# Design review: a minibinder for a Paracoccus DUF2380 protein

The target is a DUF2380 domain-containing protein from Paracoccus, and the sequence used may cover only one domain of it.

Target sequence: MRLFLALLLTLMPLEAAAQPVAILPVKLLDTSHEARDQRADHDRRLALMAEVIAAELGDTVAITPEDVATCQPETTECLLALARDKGADQALFIVTQKTSTLILQMFANLVDVQTGAPILSRNLNFRGDNDDSWRRAARFLARDIQPD

Its binding site is mostly a face of β-strands, bordered by loops and a short stretch of helix. The binder is a helical minibinder of 83 residues.

Starting binder sequence: GKEEKLLKELKEKVEKMIVEGWKQLKEEKESDMYKKYVKKELKEQIDELIEEFEEVKENPEFSKEIKEEMQELIEELKEIKKQ

A model of the two together, with the target as the first chain:
Amino acid sequence: MRLFLALLLTLMPLEAAAQPVAILPVKLLDTSHEARDQRADHDRRLALMAEVIAAELGDTVAITPEDVATCQPETTECLLALARDKGADQALFIVTQKTSTLILQMFANLVDVQTGAPILSRNLNFRGDNDDSWRRAARFLARDIQPD
Amino acid sequence: GKEEKLLKELKEKVEKMIVEGWKQLKEEKESDMYKKYVKKELKEQIDELIEEFEEVKENPEFSKEIKEEMQELIEELKEIKKQ
């Protein structure tokens, strides 16, 4: 067996293994006090945001709501362990804050899965409580997260 | 007019974005990482709102009554930020 071939095999798995970013479910902070029950629309749009962000970032793994439900209580340590179990070295925590149908925000925090240390944070304001506005906001946020 | 619309929007941000957001954050028992980031973001929003209110207070086109309301909101925001 040639040393040259063994080096190539060991280096390829280590260097080629770009670890994905774990995307946690987008959390909603809703203080709008809308009279009608919006939960189904909100849940669908939060999932849409996660899908859009994953598509923009490319190399991701999803942490599902079912995955998160195994954390009782839902501690940082448990959430980071979920990300590690899926092979991620970074985890993306996302919140959408709905103050009204015209005053909305998204913010994202990227953390090192091993240490919990912050890597970056991003936020944006957006307007419009509809699928297109939430999709566009998620897309802009994801592009703002990406390097360079 | 413009003055009244601006005051209404700023009051809505103070009441619903900051006050109610802070209340819901205190009641959240899980996801301490989310609490940390929401708390940080809300404090940054308080600073931005205070700066906006201070700019309004310096505008000679706004009434004395509006400027006094802005000062009261600034004081409320400063008290919330101390939490």
């Amino acid at each position: 067996m040639r040393l040259f071939l063994a080096l190539l095999l060991t280096l390829m798995p280590l260097e080629a293994a770009a670890q994905p970013v774990a995307i946690l479910p987008v959390k909603l902070l809703d203080t709008s006090h809308e009279a009608r029950d919006q939960r189904a629309d909100h849940d669908r749009r939060l999932a849409l945001m996660a899908e859009v962000i994953a598509a923009e970032l490319g190399d991701t793994v999803a942490i599902t709501p079912e995955d998160v439900a195994t954390c009782q209580p839902e501690t940082t340590e448990c959430l980071l362990a979920l990300a590690r179990d899926k092979g991620a070295d970074q985890a993306l925590f996302i919140v959408t804050q709905k103050t009204s149908t015209l005053i909305l925000q998204m913010f994202a925090n990227l953390v090192d899965v091993q240490t919990g240390a912050p890597i970056l944070s991003r936020n944006l304001n957006f307007r419009g409580d509809n699928d297109d506005s939430w999709r566009r906001a998620a897309r802009f946020l994801a592009r703002d997260i990406q390097p360079d | 007019g413009k003055e009244e619309k601006l005051l209404k929007e700023l009051k809505e941000k103070v009441e619903k974005m900051i006050v109610e957001g802070w209340k819901q954050l205190k009641e959240e028992k899980e996801s301490d990482m989310y609490k940390k980031y929401v708390k940080k973001e809300l404090k940054e929003q308080i600073d931005e709102l205070i700066e906006e209110f201070e700019e309004v207070k310096e505008n000679p086109e706004f009434s004395k009554e509006i400027k006094e309301e802005m000062q009261e909101l600034i004081e409320e925001l400063k008290e919330i930020k101390k939490q």

All structures and effects on binding described here come from computational prediction, and none from laboratory measurement. Each variant is built on the best design so far and compared with it, and every swap is in the binder.

## Helix 1 and the target's Thr31 and Thr99

Relative to the starting design, M17R weakens the predicted association with the target. The binder's Met17, in helix 1, packs against target Thr99 and hydrogen-bonds through its backbone to Gln97. With arginine there, no reliable bound arrangement emerges. A charged tip may be a poor substitute for methionine's nonpolar one. The swap is dropped.

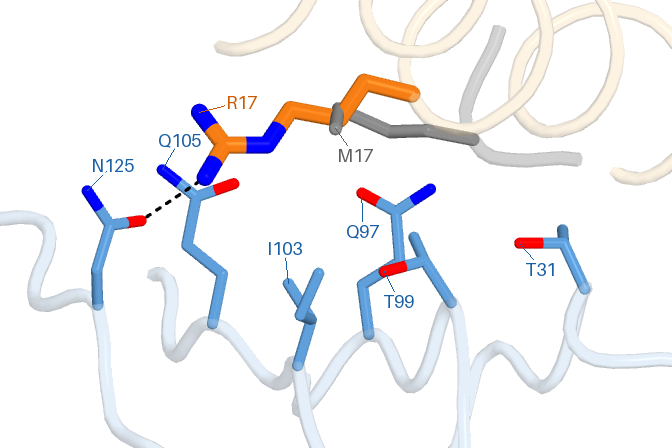
M17R near target Gln97, Thr99 and Ile103, with the old side chain in gray, the new one in orange and target residues in blue. Here and below, any dashes link polar atoms that lie close in one sampled model; a bond that most other predictions lack is treated as absent in the text.

E12K gives what is likely a far poorer binder than the best design so far. The binder's Glu12, also in helix 1, only grazes target Thr99, Ser100 and Ile103, yet the lysine variant cannot be placed with confidence. Such light contacts do not explain the size of the loss, though the charge reversal may matter. Glu12 stays.

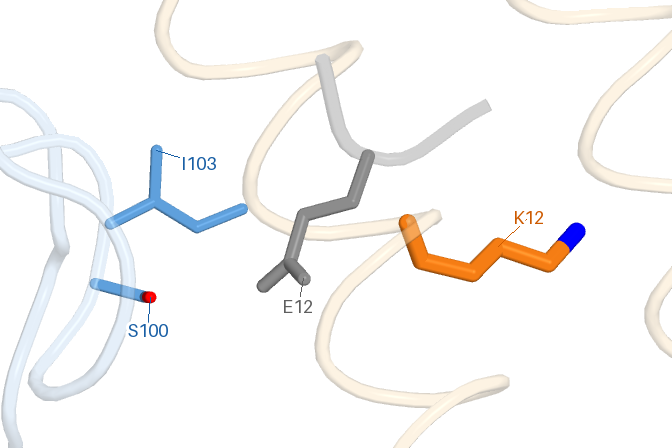
E12K beside target Ser100 and Ile103.

The E20T variant's predicted affinity for the target decreases. Further along helix 1, Glu20 rests against target Thr31, and with threonine the binding mode becomes uncertain. A shorter, β-branched side chain may lack the reach and also suits a helix less well. Glu20 is kept.

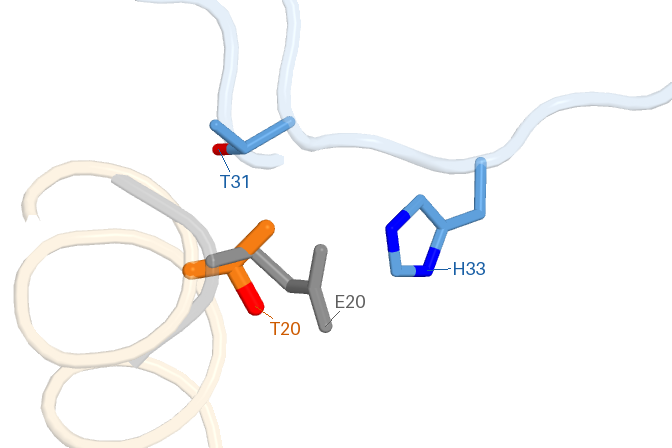
E20T beside target Thr31 and His33.

## Both helices across the strand face

With Y34N in place, the binder is predicted to fall far short of the best design so far. Tyr34, in helix 2, lies against target Lys27, Leu79, Phe93 and Val95 and hydrogen-bonds to the backbone of Pro25. The asparagine variant has no dependable fit, probably because a small polar group cannot cover this largely hydrophobic patch. It is set aside.

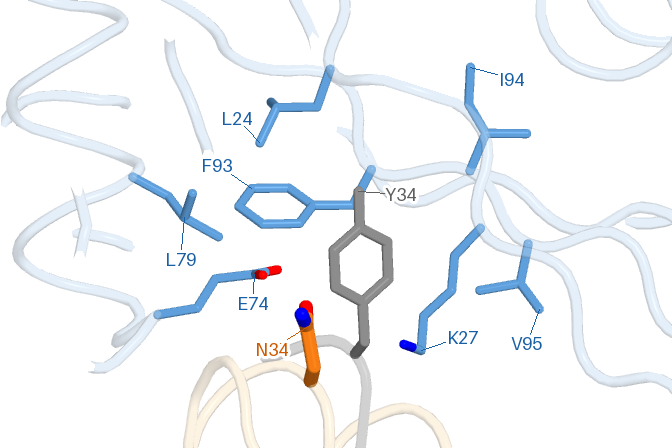
Y34N laid onto the earlier design's pose, among target Lys27, Leu79, Phe93 and Val95.

Introducing K16Q is expected to lower binding sharply. The binder's Lys16, in helix 1, hydrogen-bonds to target Thr31 through its backbone, and the glutamine variant finds no convincing position on the target. Glutamine has the same backbone, so that bond does not account for the result. Lysine's charge or length may contribute, and it is retained.

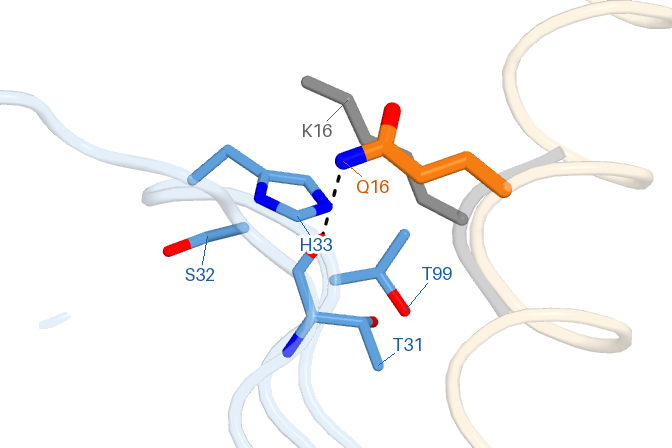
K16Q near target Thr31, Ser32 and His33.

If Y34K goes ahead, the best design so far is predicted to remain much the better binder. Lysine is long, but it replaces the ring that covers target Phe93 and Val95 with a charged chain near target Lys27, and the complex is left unresolved. Together with Y34N, this suggests that the patch needs a broad, uncharged surface. Tyr34 stays.

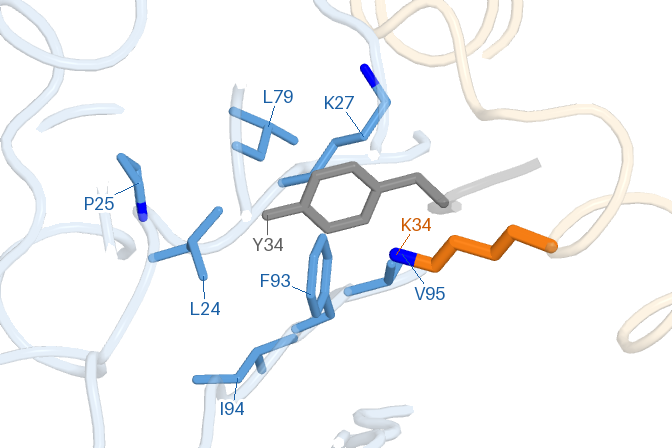
Y34K laid onto the earlier design's pose, among target Lys27, Leu79, Phe93 and Val95.

Relative to the best design so far, M33K greatly weakens the modelled association. The binder's Met33, early in helix 2, packs against target Thr76 and Phe93, with a backbone hydrogen bond to Thr76. No trustworthy arrangement appears with lysine. The two side chains are similar in length, so the likely cost is burying a charge. Met33 is kept.

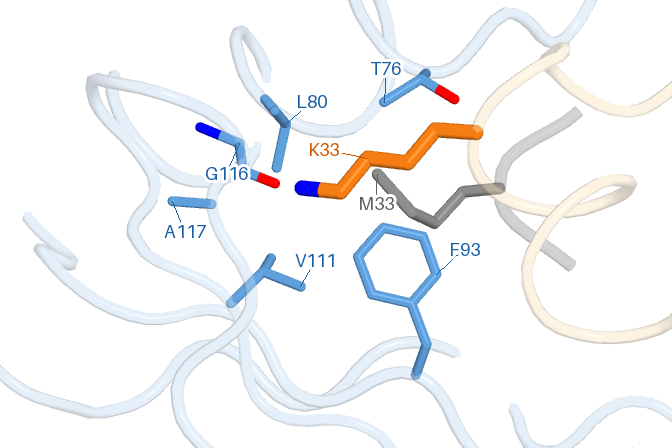
M33K laid onto the earlier design's pose, near target Thr76, Phe93 and Val111.

K16E+E28F likely makes a much poorer binder than the best design so far. The first swap reverses the charge where the binder's backbone meets target Thr31, and the second puts an aromatic ring at a loop position with no steady target contact. How the variant would sit is unclear. The loss agrees with K16Q but cannot be assigned to either swap, and neither is kept.

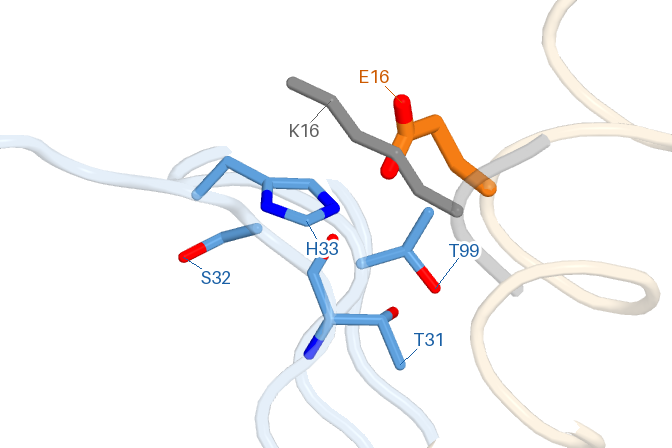
K16E near target Thr31, Ser32 and His33.

The computed affinity of the M17N+G21Y variant falls. Asparagine shortens the side chain that packs on target Thr99, while tyrosine adds bulk where helix 1's Gly21 only brushes target Leu29 and Thr31. The variant settles into no clear binding mode. Lost packing or crowding could be responsible, and both swaps are dropped.

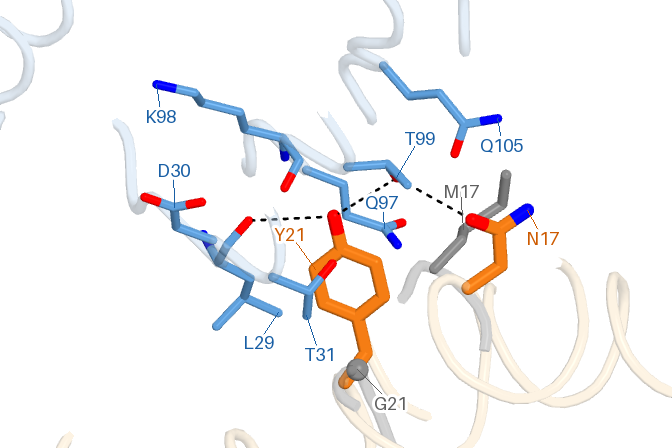
M17N+G21Y near target Leu29, Thr31, Gln97 and Thr99.

With E41P in place, the binder underperforms the best design so far by a wide predicted margin. Glu41, in helix 2, packs against target Phe107, and the proline variant cannot be positioned reliably. Proline lacks the backbone NH that a helix needs, so it probably distorts helix 2 where it crosses the strands. It is not adopted.

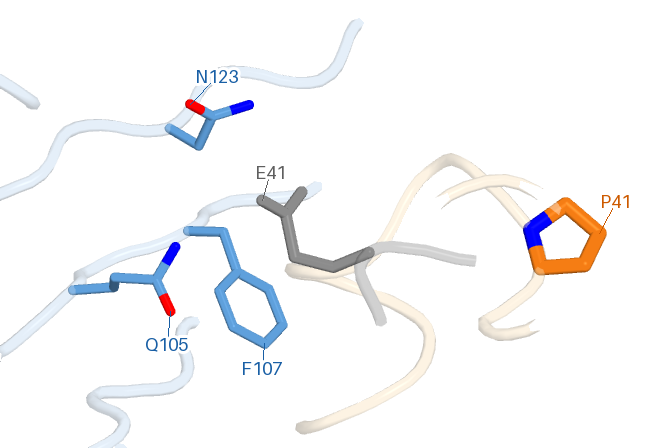
E41P laid onto the earlier design's pose, near target Gln105, Phe107 and Asn123.

Introducing M17L is expected to reduce binding. Leucine preserves the nonpolar character of the side chain lying on target Thr99, yet the bound arrangement is again in doubt. Hydrophobicity alone seems insufficient here, and methionine's slim, flexible shape may matter too. Met17 stays.

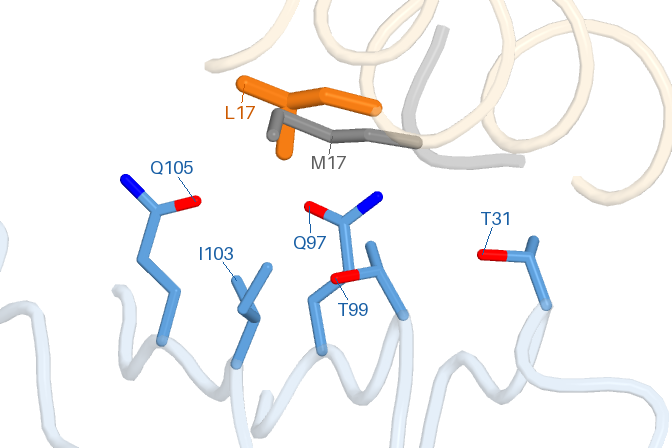
M17L near target Gln97, Thr99 and Ile103.

If M17Y goes ahead, the best design so far should keep a large lead in predicted binding. A rigid ring replaces the methionine beside target Gln97 and Thr99, and no credible fit results. With arginine and leucine also faring worse, the space appears to suit a narrow, uncharged chain. Tyrosine is set aside.

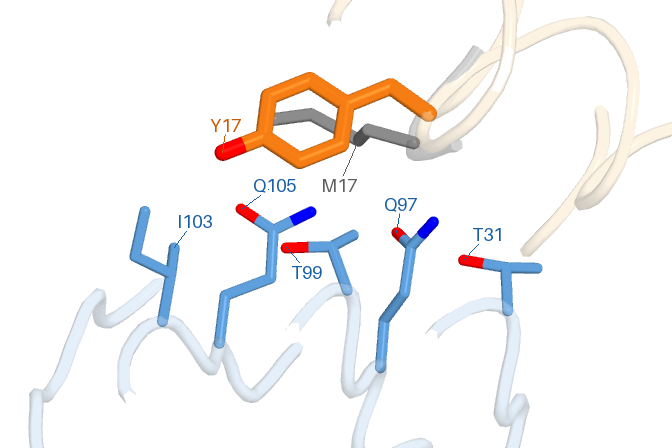
M17Y near target Gln97, Thr99 and Ile103.

Relative to the best design so far, V38D+E41Q strongly weakens the predicted association. In helix 2, Val38 packs on target Val95 and Glu41 on Phe107, while the variant's placement is uncertain. An aspartate against Val95 is a plausible cause, but the swaps are not separated. Neither is carried forward.

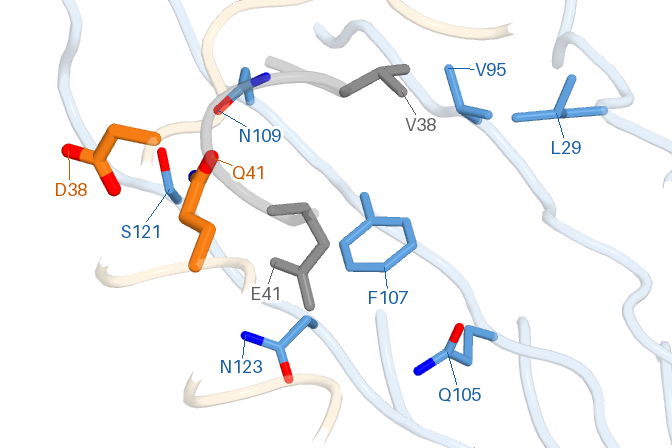
V38D+E41Q near target Val95, Gln105 and Phe107.

## The target's Phe107 and the Glu74 loop

E41I likely yields a better binder than the best design so far. Where glutamate packs on target Phe107, isoleucine reaches both Phe107 and Val95, and a nonpolar side chain plausibly suits that pair better than a charged one.

Elsewhere, the binder's Glu20 gains a hydrogen bond to target His33, and its Glu30 and Asp32 gain backbone-to-backbone bonds with target Glu74. The binder's Glu9 loses its salt bridge to Arg127, while its Gln24 and Tyr37 stop packing on Thr31 and Val111, respectively. E41I is carried forward.

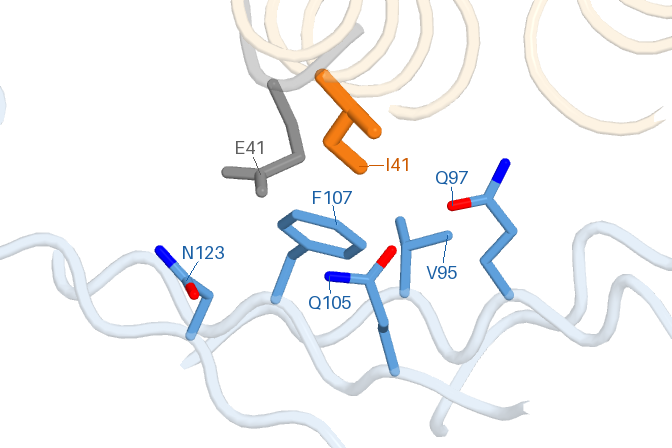
E41I beside target Val95 and Phe107.

The E30R variant's predicted affinity drops below that of the E41I design. The binder's Glu30, in the loop before helix 2, shares a backbone hydrogen bond with target Glu74. Arginine might seem a natural partner for that acid, but it makes only glancing contact and the bond is gone. Loop geometry may count for more than charge pairing here. The swap is dropped.

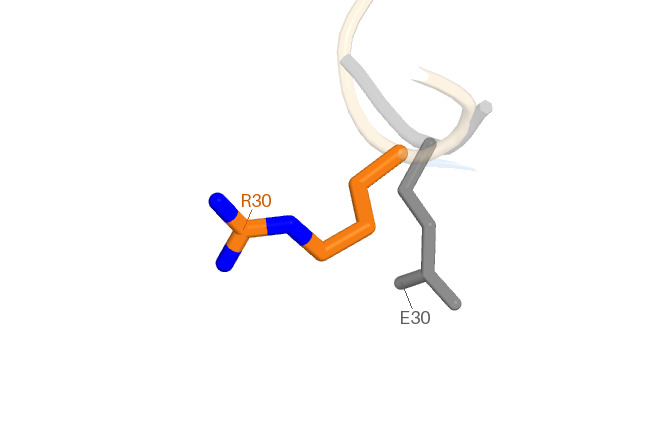
E30R, with no target residue close enough to be drawn.

With E30D+E72K in place, the binder is predicted to outperform the best design so far. Its Asp30 keeps the backbone bond to target Glu74, despite bringing a like charge close to it. Position 72, in the binder's helix 3, makes no steady target contact before or after. Aspartate may suit the loop's shape, but the contacts do not explain the gain and neither swap can be credited alone. Both are carried forward.

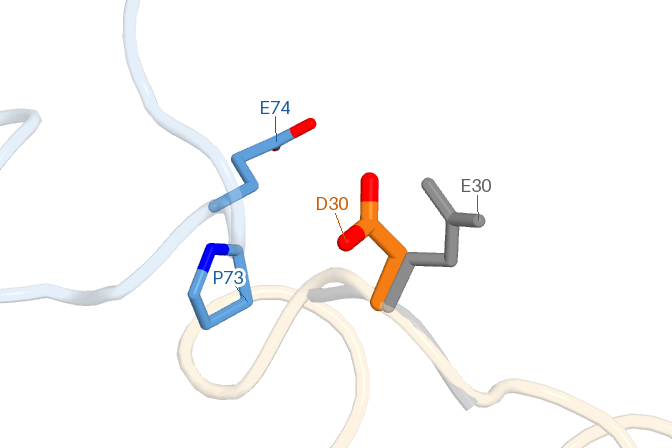
E30D beside target Pro73 and Glu74.

Introducing I41A is expected to raise binding over the E30D+E41I+E72K design. Alanine still packs on target Phe107 but gives up isoleucine's contact with Val95. Meanwhile, the binder's Tyr34 gains packing on Val95, its Glu20 gains packing on His33, and its Met17 gains a backbone hydrogen bond to Gln97. Hydrogen bonds from the binder's Lys40 to Asn109 and from its Gln45 to Gln97 are lost.

Alanine is nonpolar like isoleucine, but smaller and more favorable in a helix, which may let helix 2 settle better onto the strands. The swap is kept.

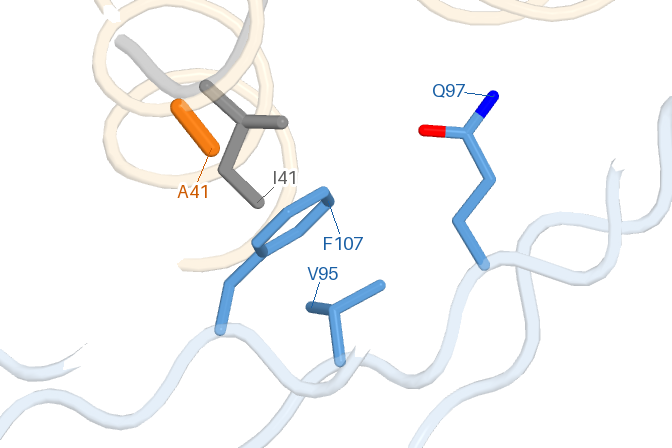
I41A near target Val95, Gln97 and Phe107.

## The whole interface

The best design overall differs from the start by E30D+E41A+E72K. It is predicted to bind far better than the starting design, and its interface is modelled with confidence.

Final binder sequence: GKEEKLLKELKEKVEKMIVEGWKQLKEEKDSDMYKKYVKKALKEQIDELIEEFEEVKENPEFSKEIKEEMQKLIEELKEIKKQ

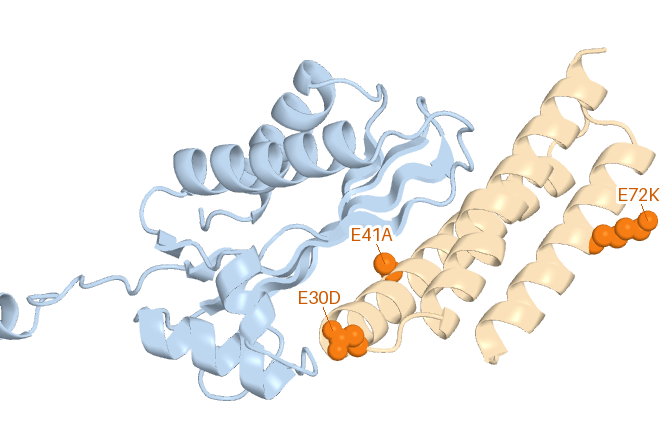
The final complex, with the target in pale blue, the binder in pale orange and the side chains that differ from the start as orange spheres.

The predictions favor a hydrophobic face on helix 2. The binder's Met33, Tyr34, Tyr37 and Val38 cover the patch around target Phe93 and Val95, with methionine preferred to lysine at 33 and tyrosine to asparagine or lysine at 34. Against target Phe107, binder position 41 does best with a small nonpolar side chain, while proline fares badly. At the rim, the binder's Lys40, Glu44 and Gln45 hydrogen-bond to target Ser121, Asn123 and Gln105, respectively, though these are untested by swaps.

On helix 1, the predictions favor keeping Glu12, Lys16, the flexible Met17 and Glu20, which ends up against target Thr31 and His33. Binder residues 30 to 32 hydrogen-bond to the target's Glu74 loop, where an acidic residue at 30 is accommodated and arginine does worse. The changes to avoid are charges on the hydrophobic patch, bulky or branched replacements for Met17, and anything likely to kink helix 2 or loosen the backbone pairing with target Glu74.